Designing a minibinder against a peptidase C51 domain-containing protein

This site on a peptidase C51 domain-containing protein from Alphaproteobacteria poses a mixed chemical problem. Positively charged arginines lie among tryptophan, proline and leucine side chains, so a binder must cover nonpolar surface without burying unpaired charges. All structures and binding outcomes here were computed, and none was measured.

Target sequence: MPHSLTAPKRNFRLPLLIAALLAVSACGDGGNPGGAMNFASAQEQSGVSVERRAYAVAVAKKMRAKRQRVWCVPFARNASGIEIRGNARTWWSKANGAYERGHTPKVGAVMAFSSSRKIPLGHVAVVSAVDSPRQIRIDHANWKRNQVSLNMVVMDVSPKNDWSQVRVMSQPNALGSVYPVSGFIFNGA

Starting 93-residue binder: MEYISEYAEKYPLPSEEKIKRFEKRLKILQSDELQEYIESDPNAAEQLEELLDAFQLYRKGYILPDMFDFYIEQFEEQVAVNVEQEEERRKKQ

Each round mutated the best design so far, initially this starting binder, which met the target mainly through helices 3 and 4.

In round 1, E46Y and I63F were predicted to be strongly deleterious. Binder E46 in helix 3 had formed a salt bridge with target R77 and a hydrogen bond to the G86 backbone, while binder loop residue I63 lay against target P120. Tyrosine removed the charge, a plausible cost, but the variant could not be placed reliably.

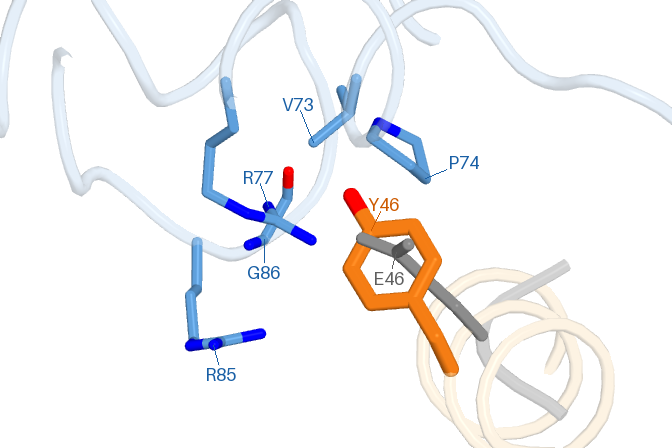
E46Y near target R77 and G86, with the old side chain gray, the new one orange and target residues blue. Only one of the repeated predictions is pictured each time, with dashes for its possible hydrogen bonds; the text counts only contacts that most of the models share.

Round 2 combined E2H, Y3Q and Y71M, which underperformed badly in silico. Binder loop residue E2 had only grazed the target, but Y3 had touched target R89 and T90, and Y71 in helix 4 had covered target P120 and L121. No dependable pose emerged, perhaps because aromatic packing was lost.

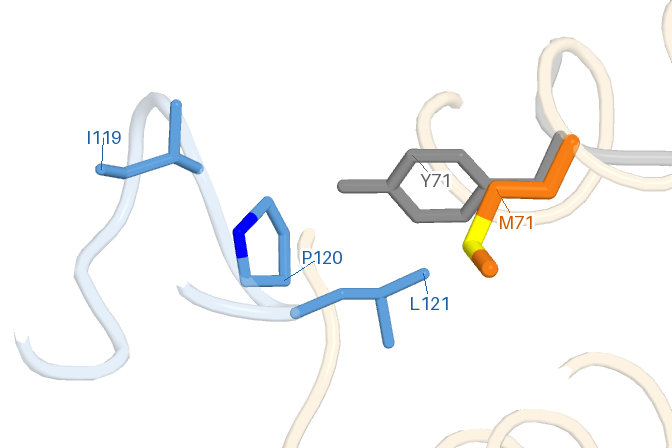
Y71M overlaid on the earlier pose, beside target P120 and L121.

N43D, E50D and Q74S, in round 3, were expected to reduce affinity sharply. In helix 3, binder N43 had met target M63 and P74, and E50 target G86 and N87. Binder Q74 in helix 4 had hydrogen-bonded to target R69. The shorter side chains at 50 and 74 may have lacked reach, though their placement was uncertain.

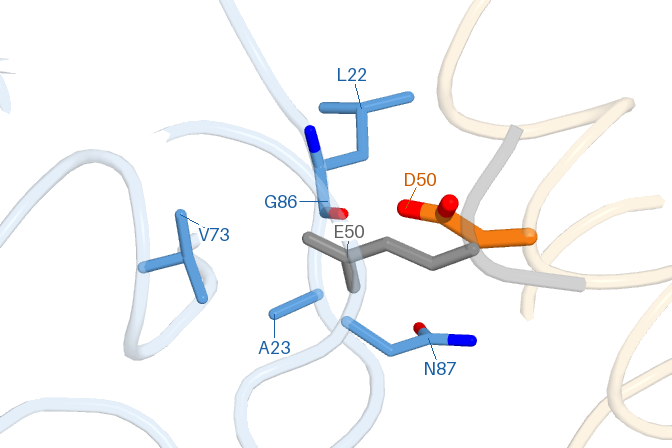
E50D with target V73, G86 and N87.

Round 4 introduced E2L, N43W and V83S and was predicted to be very damaging. Of these binder positions, only 43 had made substantial contact. Tryptophan might have crowded target M63 and P74, but there was no trustworthy pose to check.

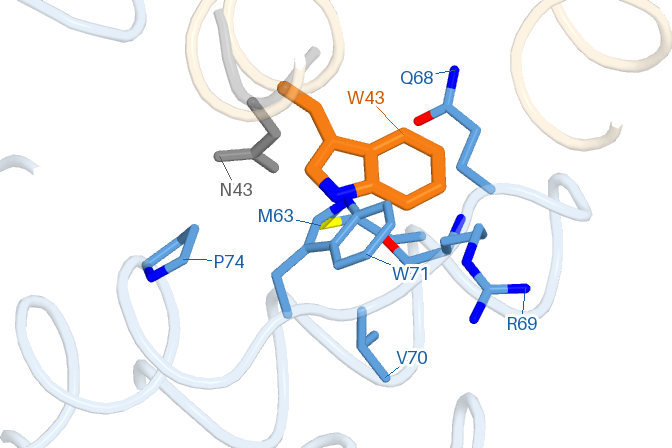
N43W overlaid on the earlier pose, near target M63, W71 and P74.

In round 5, E46Q, E50I and Q74M were predicted to be highly harmful. The new contacts were unresolved, but glutamine could not preserve the salt bridge to target R77, and methionine was a poor replacement for a hydrogen-bonding partner of target R69.

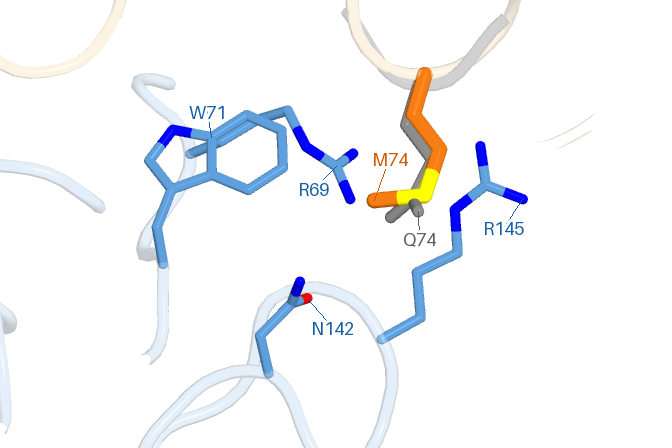
Q74M on the earlier pose, with target R69, W71 and R145.

The round 6 variant, carrying E2L, E9D and E77Q, greatly underperformed in silico. Binder loop residue E9 had paired with target R117, and E77 in helix 4 with target R69 and R145. Shortening one acid and neutralizing the other may have disrupted those salt bridges, although no clear pose was found.

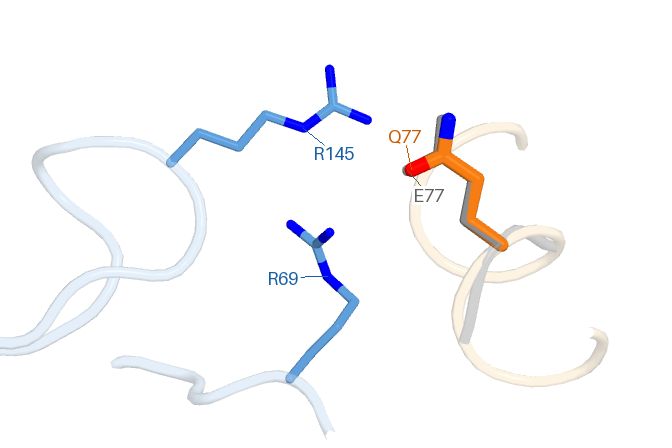
E77Q on the earlier pose, beside target R69 and R145.

Y7E and E50K, in round 7, were expected to reduce affinity severely. Binder loop residue Y7 lost the ring that had rested on target P180, and position 50 became positive near an arginine-rich surface. Either could explain why the binder found no convincing placement.

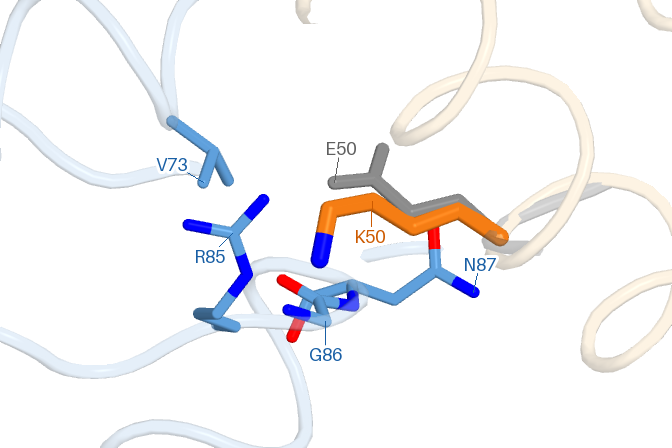
E50K on the earlier pose, near target R85, G86 and N87.

Round 8 brought Q47F, M67I and V81Q, together predicted to be strongly deleterious. Binder Q47 in helix 3 had touched target W71, while M67 and V81 in helix 4 had met target P120 and R67, respectively. Altered shapes may have spoiled this packing, but the new geometry was uncertain.

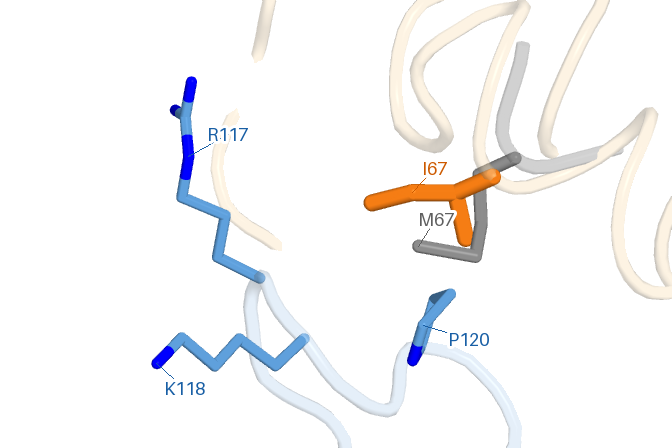
M67I with target R117, K118 and P120.

In round 9, D53G and R89M underperformed by a wide margin in silico. Binder D53 had only brushed target N87 and R89, and the binder's own R89, in helix 4, had no stable contact. The contacts did not explain the result, and no reliable pose emerged, though glycine might have destabilized helix 3.

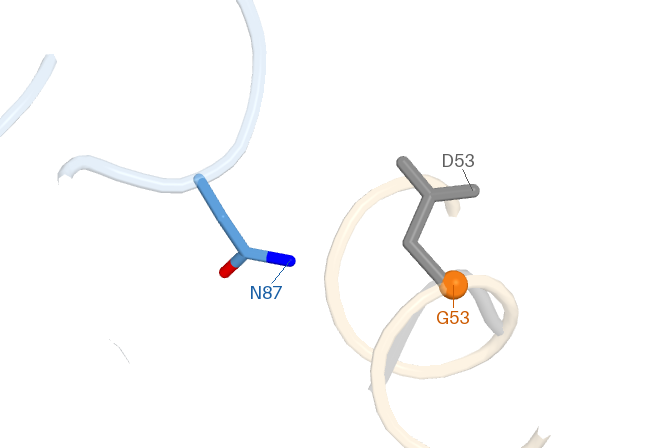
D53G on the earlier pose, beside target N87.

Y71V and V81S, in round 10, were predicted to be very harmful. Both shrank helix 4 side chains, probably leaving less surface against target P120, L121 and R67, although the binder's position was unresolved. Like methionine earlier, valine offered no flat ring at position 71.

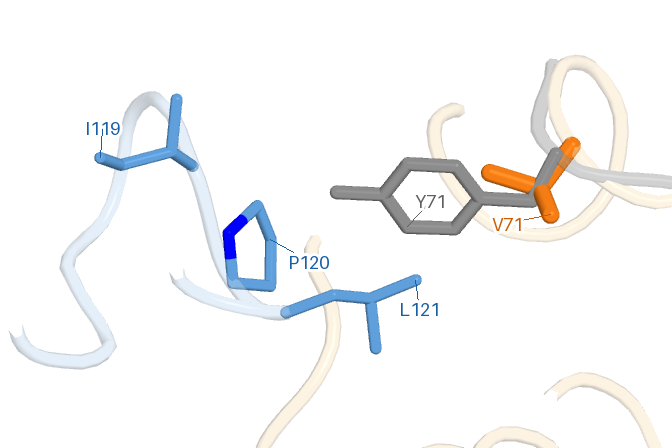
Y71V on the earlier pose, near target P120 and L121.

Round 11 combined N43L, E77Y and Q78A and was expected to reduce affinity greatly. Binder position 77 lost the charge that had paired with target R69 and R145, and alanine lacked the amide of Q78, which had hydrogen-bonded to the target R69 backbone. Without a dependable pose, these losses were only likely causes.

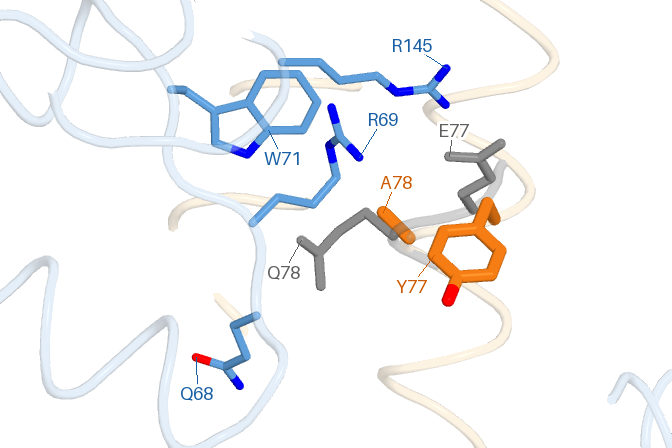
E77Y and Q78A on the earlier pose, with target Q68, R69 and R145.

In round 12, R21Y, E50M and Q74E far outperformed the starting binder in silico. Binder M50 kept its predecessor's packing and backbone hydrogen bond to target N87, and also reached target W71 and V73, nonpolar partners suited to methionine. Binder E74 replaced a hydrogen bond with salt bridges to target R69 and R145, while E77 let go of the latter. Binder E46 and E49 gained contact with target R85, and N43 left target P74. Position 21 in helix 1 made no steady contact, so the other mutations probably mattered more, though neither was isolated. All three were carried forward.

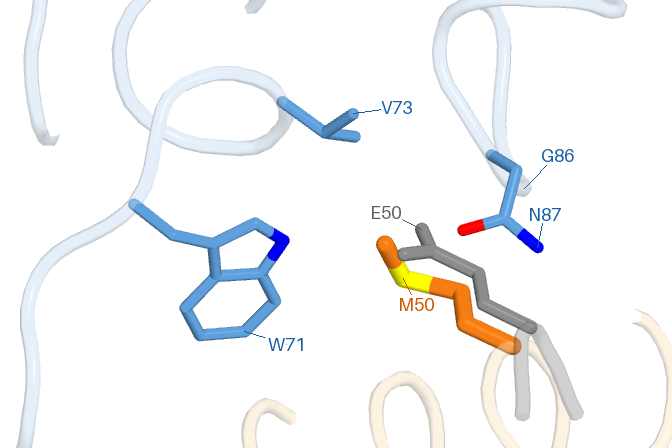
E50M among target W71, V73, G86 and N87.

Q47F, M50Q and Q85E, in round 13, were predicted to be highly damaging relative to the new best design so far. Binder F47 still lay against target W71. Binder Q50 gained hydrogen bonds to target W71 and G86 but lost V73, while binder E85 in helix 4 lost the hydrogen bond to the target K66 backbone. The new bonds may not have repaid the cost of stripping water from glutamine.

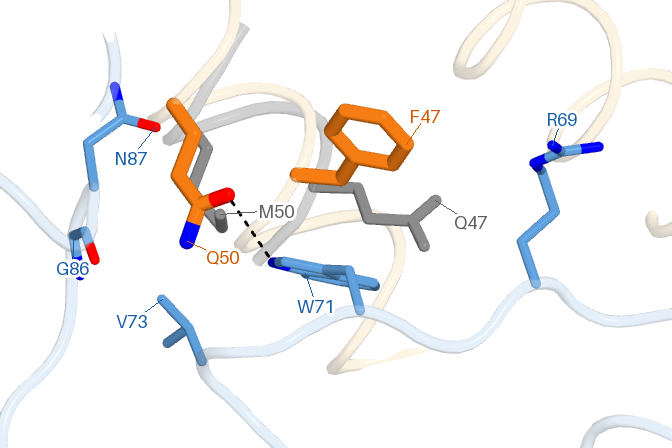
M50Q and Q47F near target W71, V73, G86 and N87.

Round 14 introduced E33W, N43R and E46S, which were expected to reduce affinity steeply. Binder E33 in helix 2 had lacked a regular partner. Arginine at 43, previously beside target M63, added positive charge, while serine at 46 removed the acid paired with target R77. Charge mismatch was plausible, but the complex could not be modelled with confidence.

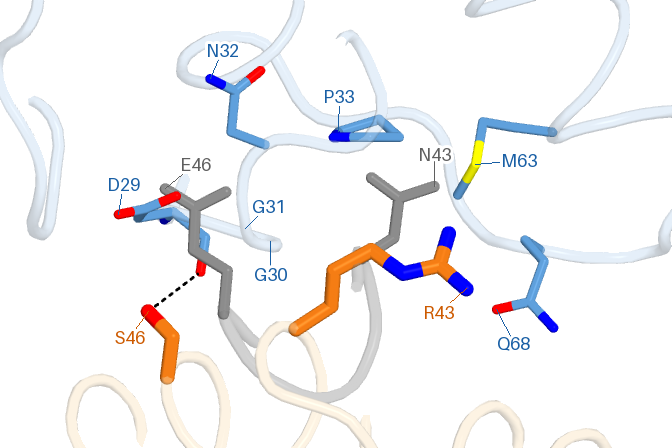
N43R and E46S with target D29, M63 and Q68.

M1T and Y7H, in round 15, were predicted to be beneficial. Binder Y7 had by then only skimmed target S115, S116 and R117, whereas H7 settled against that loop and hydrogen-bonded to S115. The smaller polar ring may have fitted better, although binder position 1 also changed, losing faint contact with target S93 and K94. The pose shifted, bringing binder F70 onto target R145 and breaking binder Y3's backbone hydrogen bond to target R89. Both mutations were kept.

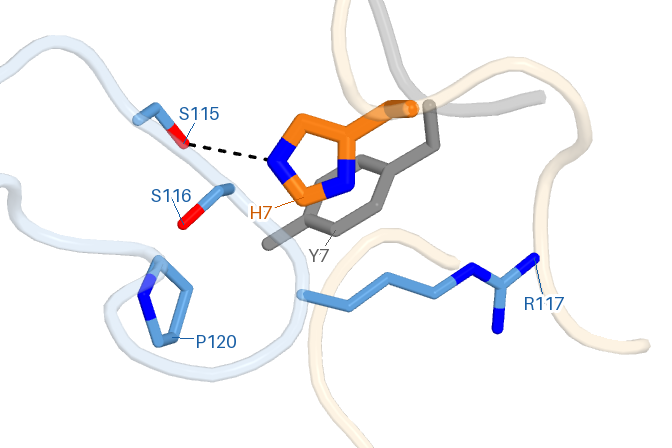
Y7H beside target S115, S116 and R117.

In round 16, M50Q, F70Q and R90K underperformed the best design so far in silico. Binder Q50 hydrogen-bonded to the target G86 backbone but lost methionine's contact with target W71. In helix 4, binder Q70 lost phenylalanine's packing against target I18 and R145, while position 90 remained unengaged. The lost packing apparently outweighed the polar gains, including a bond from binder Q47 to target W71 in the shifted pose.

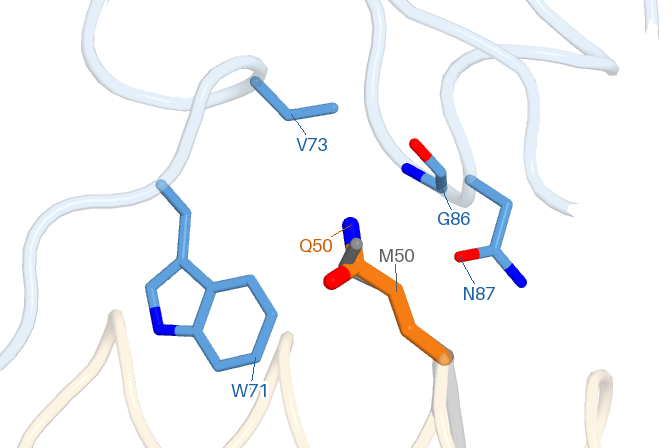
M50Q with target W71, V73, G86 and N87.

N43I, E73K and N82S, in round 17, were predicted to be neutral. As the pose shifted, binder position 43 traded target W71 for P74, perhaps an even exchange. In helix 4, binder position 73 still had no steady partner and 82 still only grazed target Q68. These mutations were not kept.

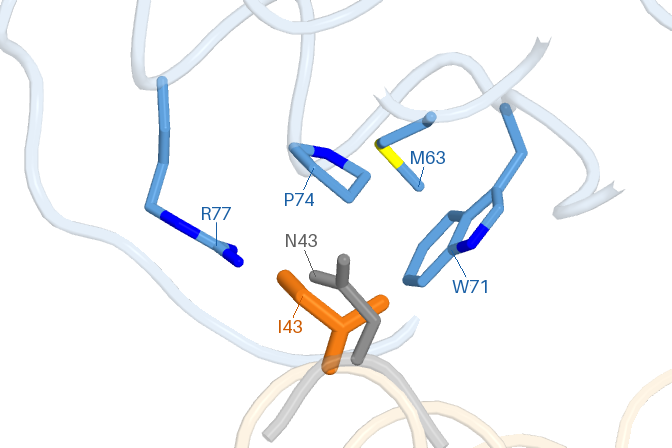
N43I near target M63, W71 and P74.

The best design overall came from round 15 and carried M1T, Y7H, R21Y, E50M and Q74E. It far outperformed the starting binder in silico, with a confidently predicted interface.

Final sequence: TEYISEHAEKYPLPSEEKIKYFEKRLKILQSDELQEYIESDPNAAEQLEMLLDAFQLYRKGYILPDMFDFYIEEFEEQVAVNVEQEEERRKKQ

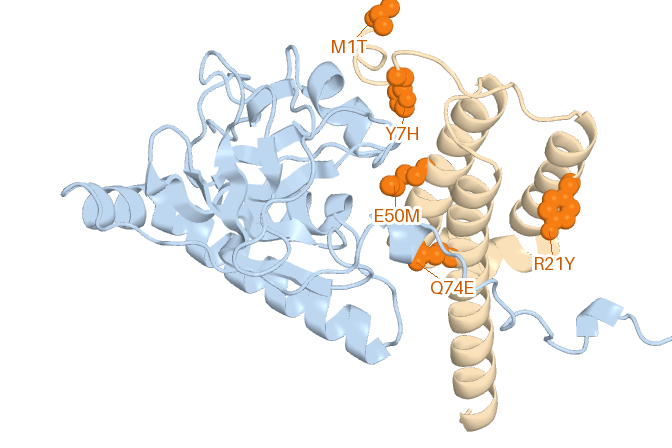
The final complex, with the target pale blue, the binder pale orange and side chains that differ from the start as orange spheres.

Because mutations always came in groups, each position's preference remained an inference. The predictions favored binder acids facing target arginines: E46 with R77, D53 with R89, E74 with R69 and R145, E77 with R69, and E84 with R67. Among these charges they favored well-shaped nonpolar packing, with binder M50 against target W71, binder F70 against target I18 and R145, and binder Y71 over target P120 and L121. A small polar ring at binder position 7 appeared to suit the target loop around S115. The changes to avoid, as modelled, were removing interface acids, replacing the rings at 70 and 71, and putting a polar or charged side chain at 50. Hydrophobicity there was no guarantee, since the variant containing isoleucine fared poorly, and the predictions favored long, flexible methionine.